Interviewer: The binder covers a patch of helices, loops and strand on the antitermination protein NusG, from the FCB group, possibly a single domain of it.

The target sequence is: MKKLLKSWIAIYTKPRHEKRVAKELISKGYHTYLPLVKERRKWSDRKKWVELPLFKSYLFVQTRLNETIHILKIPGIVRIVKFGDKIAIINKKSIDSIKILLKEGYKPKSTDYLLKGDSVIIKEGPLKGLTGEVTQLQDKNYFILKIDSIQSSISVKIDKAFLKSDKAK

The starting nanobody, numbered sequentially rather than by an antibody scheme, is: QVQLVESGGGLVQPRGSLRLSCAASGFTFAIDQMSWYRQAPGKEREMVSTIASLFNITNYSDSVKGRFTISRDNAKNTVYLHMNSLKPEDTAVYYCNAYDFYEDPWGQGTQVTVSS

Co-folded model of the target and the binder:
Amino acid sequence: MKKLLKSWIAIYTKPRHEKRVAKELISKGYHTYLPLVKERRKWSDRKKWVELPLFKSYLFVQTRLNETIHILKIPGIVRIVKFGDKIAIINKKSIDSIKILLKEGYKPKSTDYLLKGDSVIIKEGPLKGLTGEVTQLQDKNYFILKIDSIQSSISVKIDKAFLKSDKAK
Amino acid sequence: QVQLVESGGGLVQPRGSLRLSCAASGFTFAIDQMSWYRQAPGKEREMVSTIASLFNITNYSDSVKGRFTISRDNAKNTVYLHMNSLKPEDTAVYYCNAYDFYEDPWGQGTQVTVSS
């Protein structure tokens, strides 16, 4: 018997329930991704590092679409993101790009979803092969990754040298 | 090119122990979530254990809880399944899987046989 292929989908959660929902999903055997960024917070006279969701109230799950009814039963989930009546599918490449950005120590920031740049594939450096947009603001170059299903964008500062092709070819 | 290779299976007596390994090669990412599955002859493939970097979570199916331990060594890019107190019912082919890297579900796995 053949099973449907797995797809990445976005889960909208109650505010500040992202970590709790992610833990429950993982414990039930769902392949779950909650992008977190470290922030330095002052608490009393101490500074502490906390990990906060990159996308507030969103996390991602890779599952077969015929298995999603079980996800909705988890407390703290408000809905599965849809375009109309259909579950919105997130490109695996977009998920992988977020993982690369965070693993390489870049500090992506949420940015205006309507901000546009030129379509690019990064040619050099630690982000080689990522696709997205590049724009220049205040003499600095920014790589923009858009996640259309949740109407969100993130950006990182990028060295324009990484946009140049390999001259050895 | 990413590969996941299972090893460490074999024939063992009841109440024996084995350690399975899942090594990644050609890998450019740290392992973030990996699951062990098993399939006995004539049965559906079932999840055995999961390990995730997110919150350092481990979990286990009820049938193996307390007997099996999942662990990882990030320096070796390897995930382990330590199986103790083995029973004949644990006889199966064991697979590791990280769905992020594969559309095709399964390789050959590693055979664990617990004598009856």

What is that surface like?

Designer: It mixes lysines with hydrophobic side chains. The nanobody's CDR2 lies against a target helix carrying K23, I26 and S27, and reaches L34 and L36. CDR1 and CDR3 meet the target's loop around H31 and another helix bearing D96, K99 and I100. Every structure and effect on binding here is a computed estimate, not a measurement.

Interviewer: The first trial is Q33H, in CDR1. Is it predicted to be good or bad for binding?

Designer: Very bad. The binder's Q33 hydrogen bonds to the backbone of target Y30 and T32 while resting against H31. With histidine, the model cannot place the binder reliably. A rigid ring probably cannot reproduce the bonds made by glutamine's flexible amide. The starting design remains the current lead.

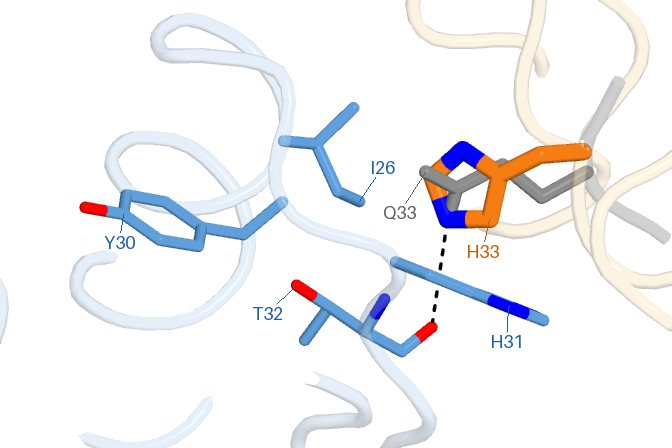
Q33H beside target I26, Y30, H31 and T32, with the old side chain gray, the new one orange and target residues blue. The close-ups each come from a single predicted structure, whose polar contacts are dashed; some don't hold up in repeat predictions, and the text doesn't count them.

Interviewer: Which direction does predicted binding move with I31P, also in CDR1?

Designer: Downward, so it is dropped. Neither residue keeps a steady contact with the target, and the binder's F29 even gains one with target D96. The contacts don't explain the loss, though proline may restrict the loop's shape.

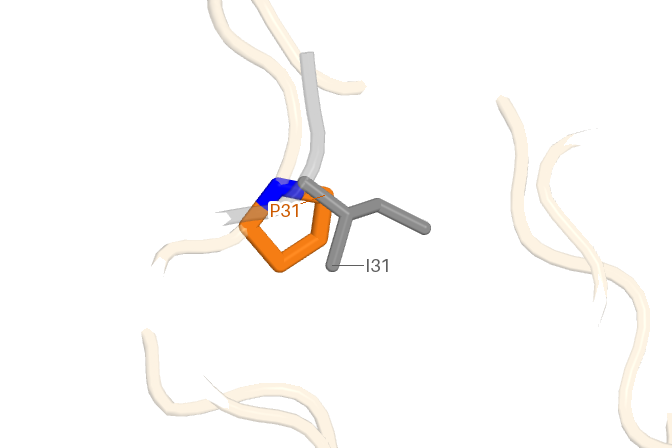
The binder's I31P, with no target residue near enough to draw.

Interviewer: What is the expected net effect of combining F29Y in CDR1 with Y99I, D100N and F101Y in CDR3?

Designer: A large loss, with no dependable pose, and none is kept. In the current lead, F29 leans on target I100, Y99 on K6, and F101 grazes K92. The binder's D100 hydrogen bonds to target H31 and forms a salt bridge with K99, though it sits near the like-charged D96. Asparagine removes that charge, but with four simultaneous mutations the blame cannot be assigned.

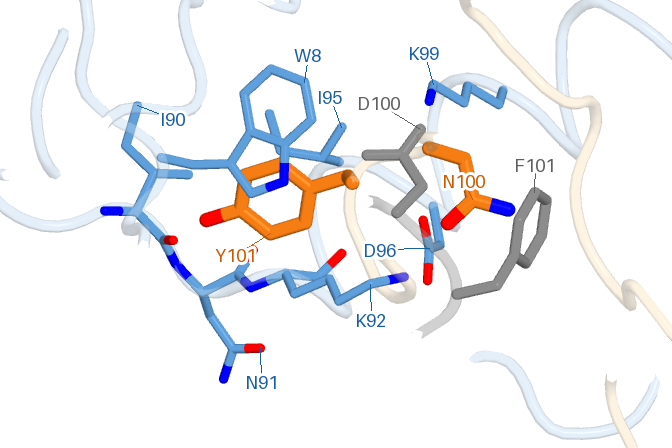
F101Y and D100N, with the variant laid onto the earlier design's pose, near target W8, K92, D96 and K99.

Interviewer: Would A30K, L54G, Y99W and D100E together be worth keeping?

Designer: No, predicted binding declines steeply, again without a trustworthy pose. The binder's A30 lies just within reach of target K103, so a lysine there might be repelled. Glycine removes the side chain that L54 sets against target I26 and L34, while tryptophan and glutamate enlarge the CDR3 residues facing target K6, H31 and K99. Any of these could contribute.

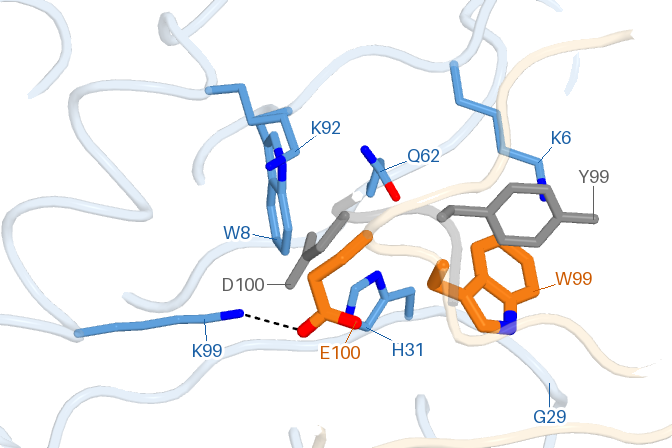
Y99W and D100E near target K6, H31, Q62 and K99.

Interviewer: Tighter or looser binding after Q33I?

Designer: Much looser in the prediction, with no convincing placement, so glutamine stays. Isoleucine has no polar group to offer the backbone of target Y30 and T32. Since histidine fares badly too, I infer that the site needs glutamine's particular reach and hydrogen bonding geometry.

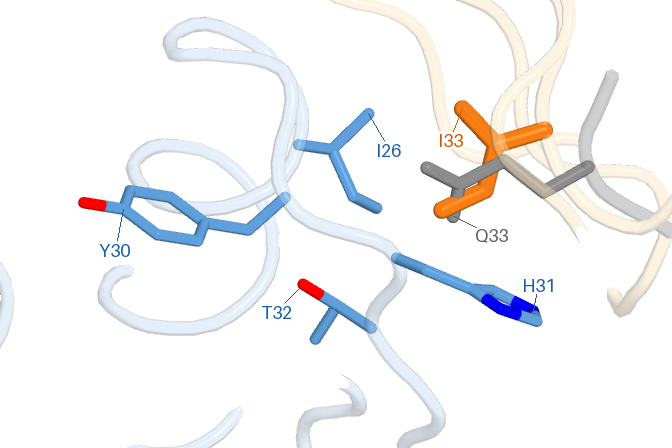
Q33I beside target I26, Y30, H31 and T32.

Interviewer: Could F29L in CDR1, with L54Q, F55I and N59H in CDR2, cost the binder some of its grip?

Designer: No, the modelled grip tightens, and this becomes the current lead. F55 lay against target K19, K23 and L36, whereas I55 settles among I26, L34 and L36, a hydrophobic group well suited to a branched side chain. Q54 gives up leucine's contacts with target I26 and L34 and only brushes Y33 and L36. L29 keeps target I100 and adds D96, and H59 meets S27 as asparagine did.

Elsewhere, the binder's T50 picks up target I26 and its Y99 picks up G29, while its A52 leaves I26 and its D32 loses a salt bridge with K99. The gain belongs to the set, since no mutation is isolated.

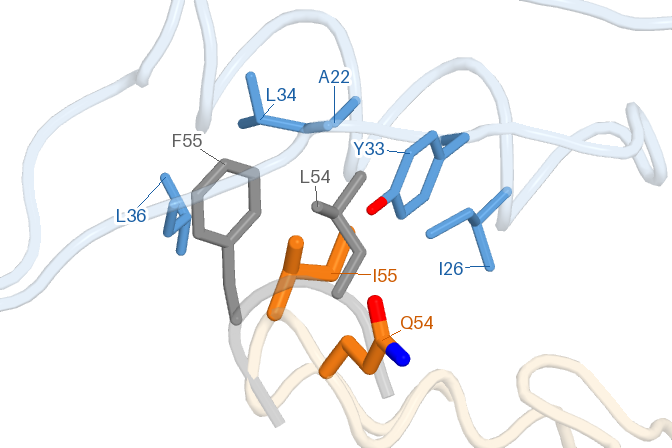
F55I and L54Q, with the old binder laid onto the new pose, near target A22, I26, Y33, L34 and L36.

Interviewer: Is I57P, in CDR2, good or bad for binding?

Designer: Very bad, by the prediction, and it is discarded. The binder's I57 rests on K23 and I26 of the target helix, and with proline no reliable pose emerges. Proline lacks a backbone amide hydrogen and constrains the chain, so it may distort this stretch of CDR2.

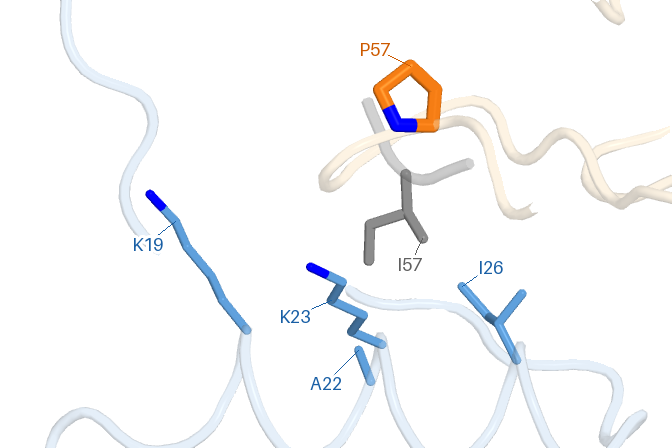
I57P facing target K19, A22, K23 and I26.

Interviewer: Which way does binding move with D100F?

Designer: It stays roughly flat in the model, so the current lead holds. Phenylalanine makes no lasting target contact, giving up aspartate's hydrogen bond to H31 and salt bridge with K99. The binder's Y99 also loses target G29. However, the binder's D32 regains its salt bridge with K99, which may compensate.

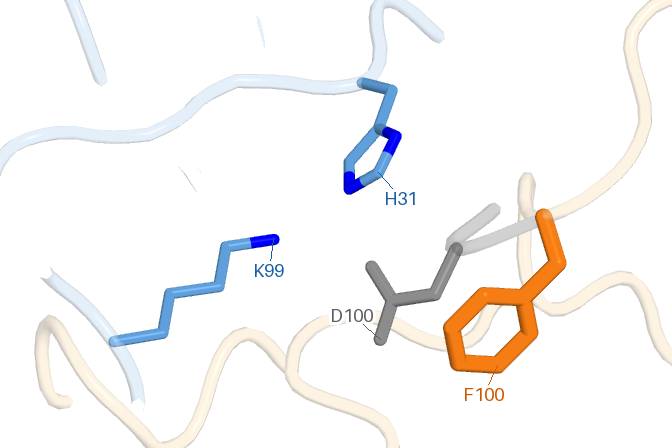
D100F near target H31 and K99.

Interviewer: What is the net effect of Y99H?

Designer: Essentially none is predicted, and tyrosine stays. The binder's Y99 lies against target G29 and H31 and makes a backbone hydrogen bond to H31. Histidine keeps only that bond, which suggests the main chain matters more here than the ring contacts.

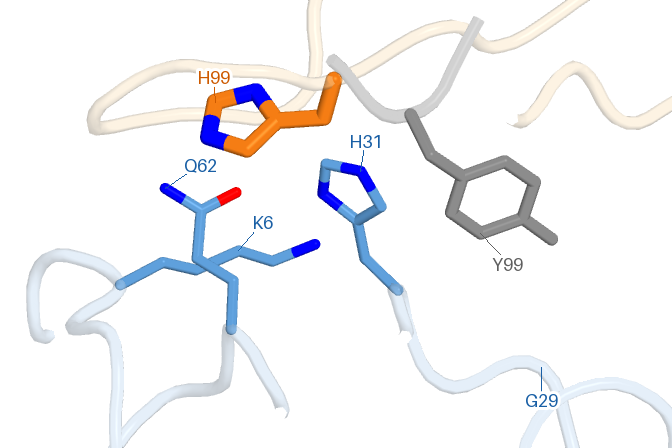
Y99H near target K6, G29, H31 and Q62.

Interviewer: If H59Q were adopted, would it be worth keeping?

Designer: No, computed binding declines. Both side chains touch target S27, and the binder's L29 gains a contact with target K99, so the contacts offer no clear reason. Histidine's flat ring may simply fit this spot better, and it is retained.

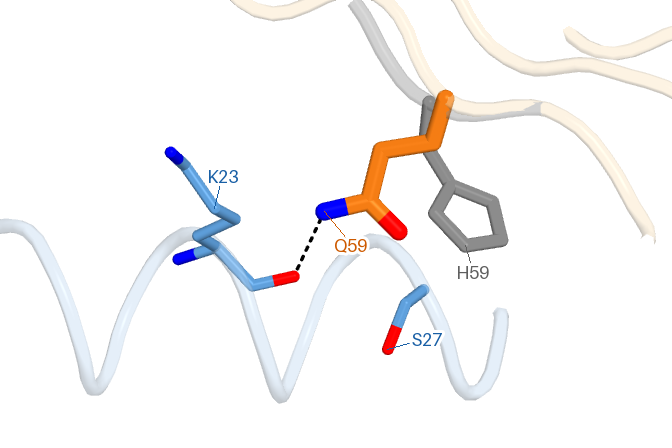
H59Q beside target K23 and S27.

Interviewer: Tighter or looser after E103V, in CDR3?

Designer: Neither, really, in the prediction, so it isn't carried forward. The binder's E103 only skims target L5 and R64, and valine skims just L5. Glutamate's charge apparently earns little from such a marginal approach to arginine.

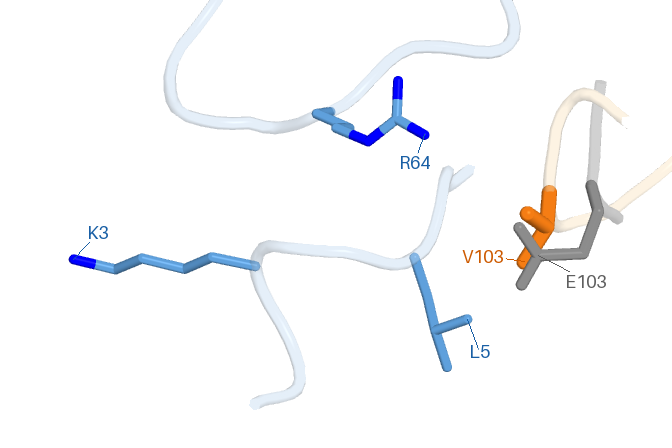
E103V near target K3, L5 and R64.

Interviewer: Could F101N cost the binder some grip?

Designer: No, the predicted grip tightens, making this the current lead. The binder's F101 has only a glancing contact with target Q62. Asparagine has similarly faint contacts with Q62 and K6, and the binder's D100 loses its hydrogen bond to target H31. That doesn't account for a gain, although a small polar residue may suit these polar surroundings better than a poorly buried aromatic ring.

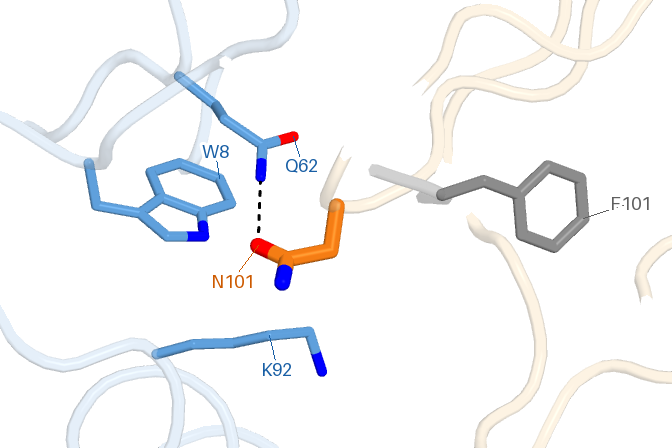
F101N near target W8, Q62 and K92.

Interviewer: Good or bad for binding: I57S?

Designer: Neither, as modelled, and isoleucine stays. Serine keeps the contact with target K23 and loses the one with I26. Because such a small side chain is tolerated, proline's effect here more likely comes from the backbone than from lost hydrophobic contact.

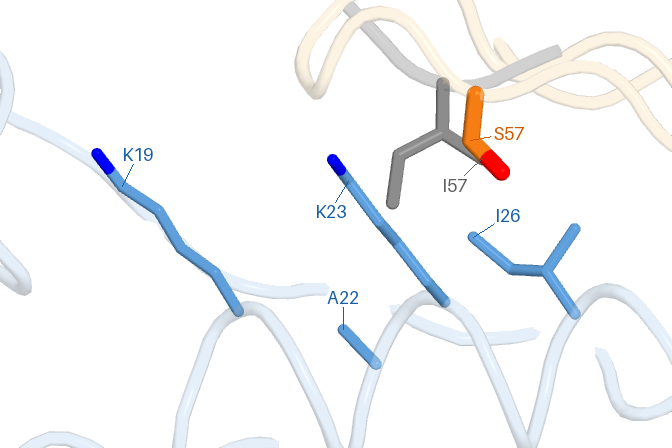
I57S facing target K19, A22, K23 and I26.

Interviewer: Which direction does binding move with T58I, next door?

Designer: Predicted binding stays about level, so the current lead is unchanged. Neither threonine nor isoleucine engages the target consistently, so the extra hydrophobic surface presumably has nothing to bury itself against.

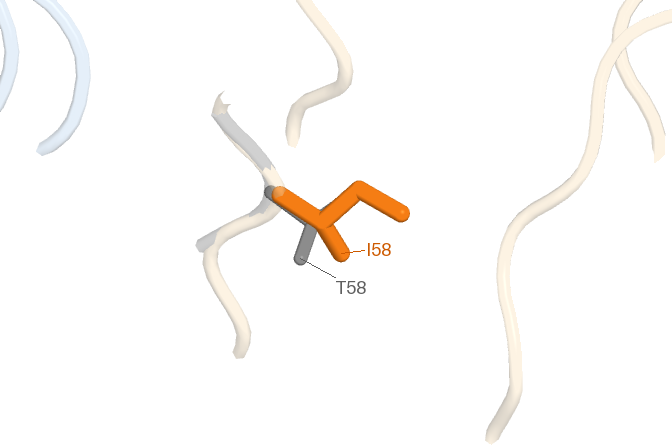
The binder's T58I, with no target residue close enough to show.

Interviewer: What is the net effect of L29K, in CDR1?

Designer: A predicted gain, and it is kept. Leucine touches target D96 and I100. Lysine still lies along I100 and adds a hydrogen bond to the backbone of target P126. Its long hydrocarbon stem and polar tip seem to let it do both jobs. The binder's A30 now meets target D96 and I100, and its Q54 hydrogen bonds to Y33. In exchange, the binder's M47 leaves target S27 and its I55 leaves I26, so the benefit may involve a wider resettling.

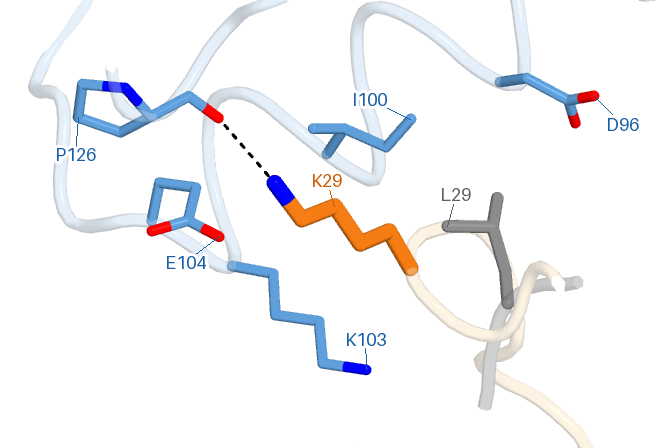
L29K among target D96, I100, K103, E104 and P126.

Interviewer: Which design comes out best overall?

Designer: That one, carrying F29K, L54Q, F55I, N59H and F101N relative to the start. It is predicted to bind far better than the starting nanobody, with a confidently modelled interface.

Its sequence is: QVQLVESGGGLVQPRGSLRLSCAASGFTKAIDQMSWYRQAPGKEREMVSTIASQINITHYSDSVKGRFTISRDNAKNTVYLHMNSLKPEDTAVYYCNAYDNYEDPWGQGTQVTVSS

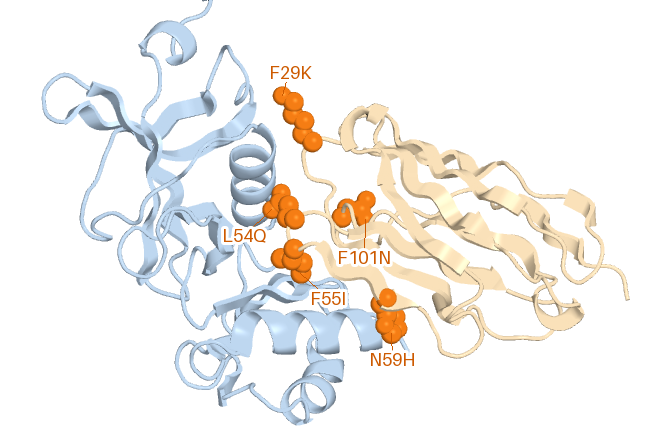
The whole final complex, with the target pale blue, the binder pale orange and side chains that differ from the start as orange spheres.

Interviewer: So what does this target want from a binder?

Designer: The predictions favor glutamine at binder position 33, bonded to the backbone of target Y30 and T32. At 29 they favor lysine, which spans target I100 and reaches P126, with A30 nestled alongside.

In CDR2, they favor I55 against target L34 and L36, and Q54 bonding to target Y33 and the backbone of K99, though those two are only supported as part of a group. The binder's T50 and I57 cover target I26, with serine tolerated at 57, and histidine beats glutamine at 59, against target S27.

In CDR3, position 99 supplies a backbone bond to target H31, while the binder's Y102 and D104 hold target K6 through packing and a salt bridge. Asparagine is preferred to phenylalanine at 101. The single swaps tried at binder positions 58, 99, 100 and 103 make little predicted difference.

The predictions argue against histidine or isoleucine at binder position 33 and proline at 31 or 57. The binder's framework R72 also sits near target K103, so more positive charge there looks risky, though no trial isolates that effect.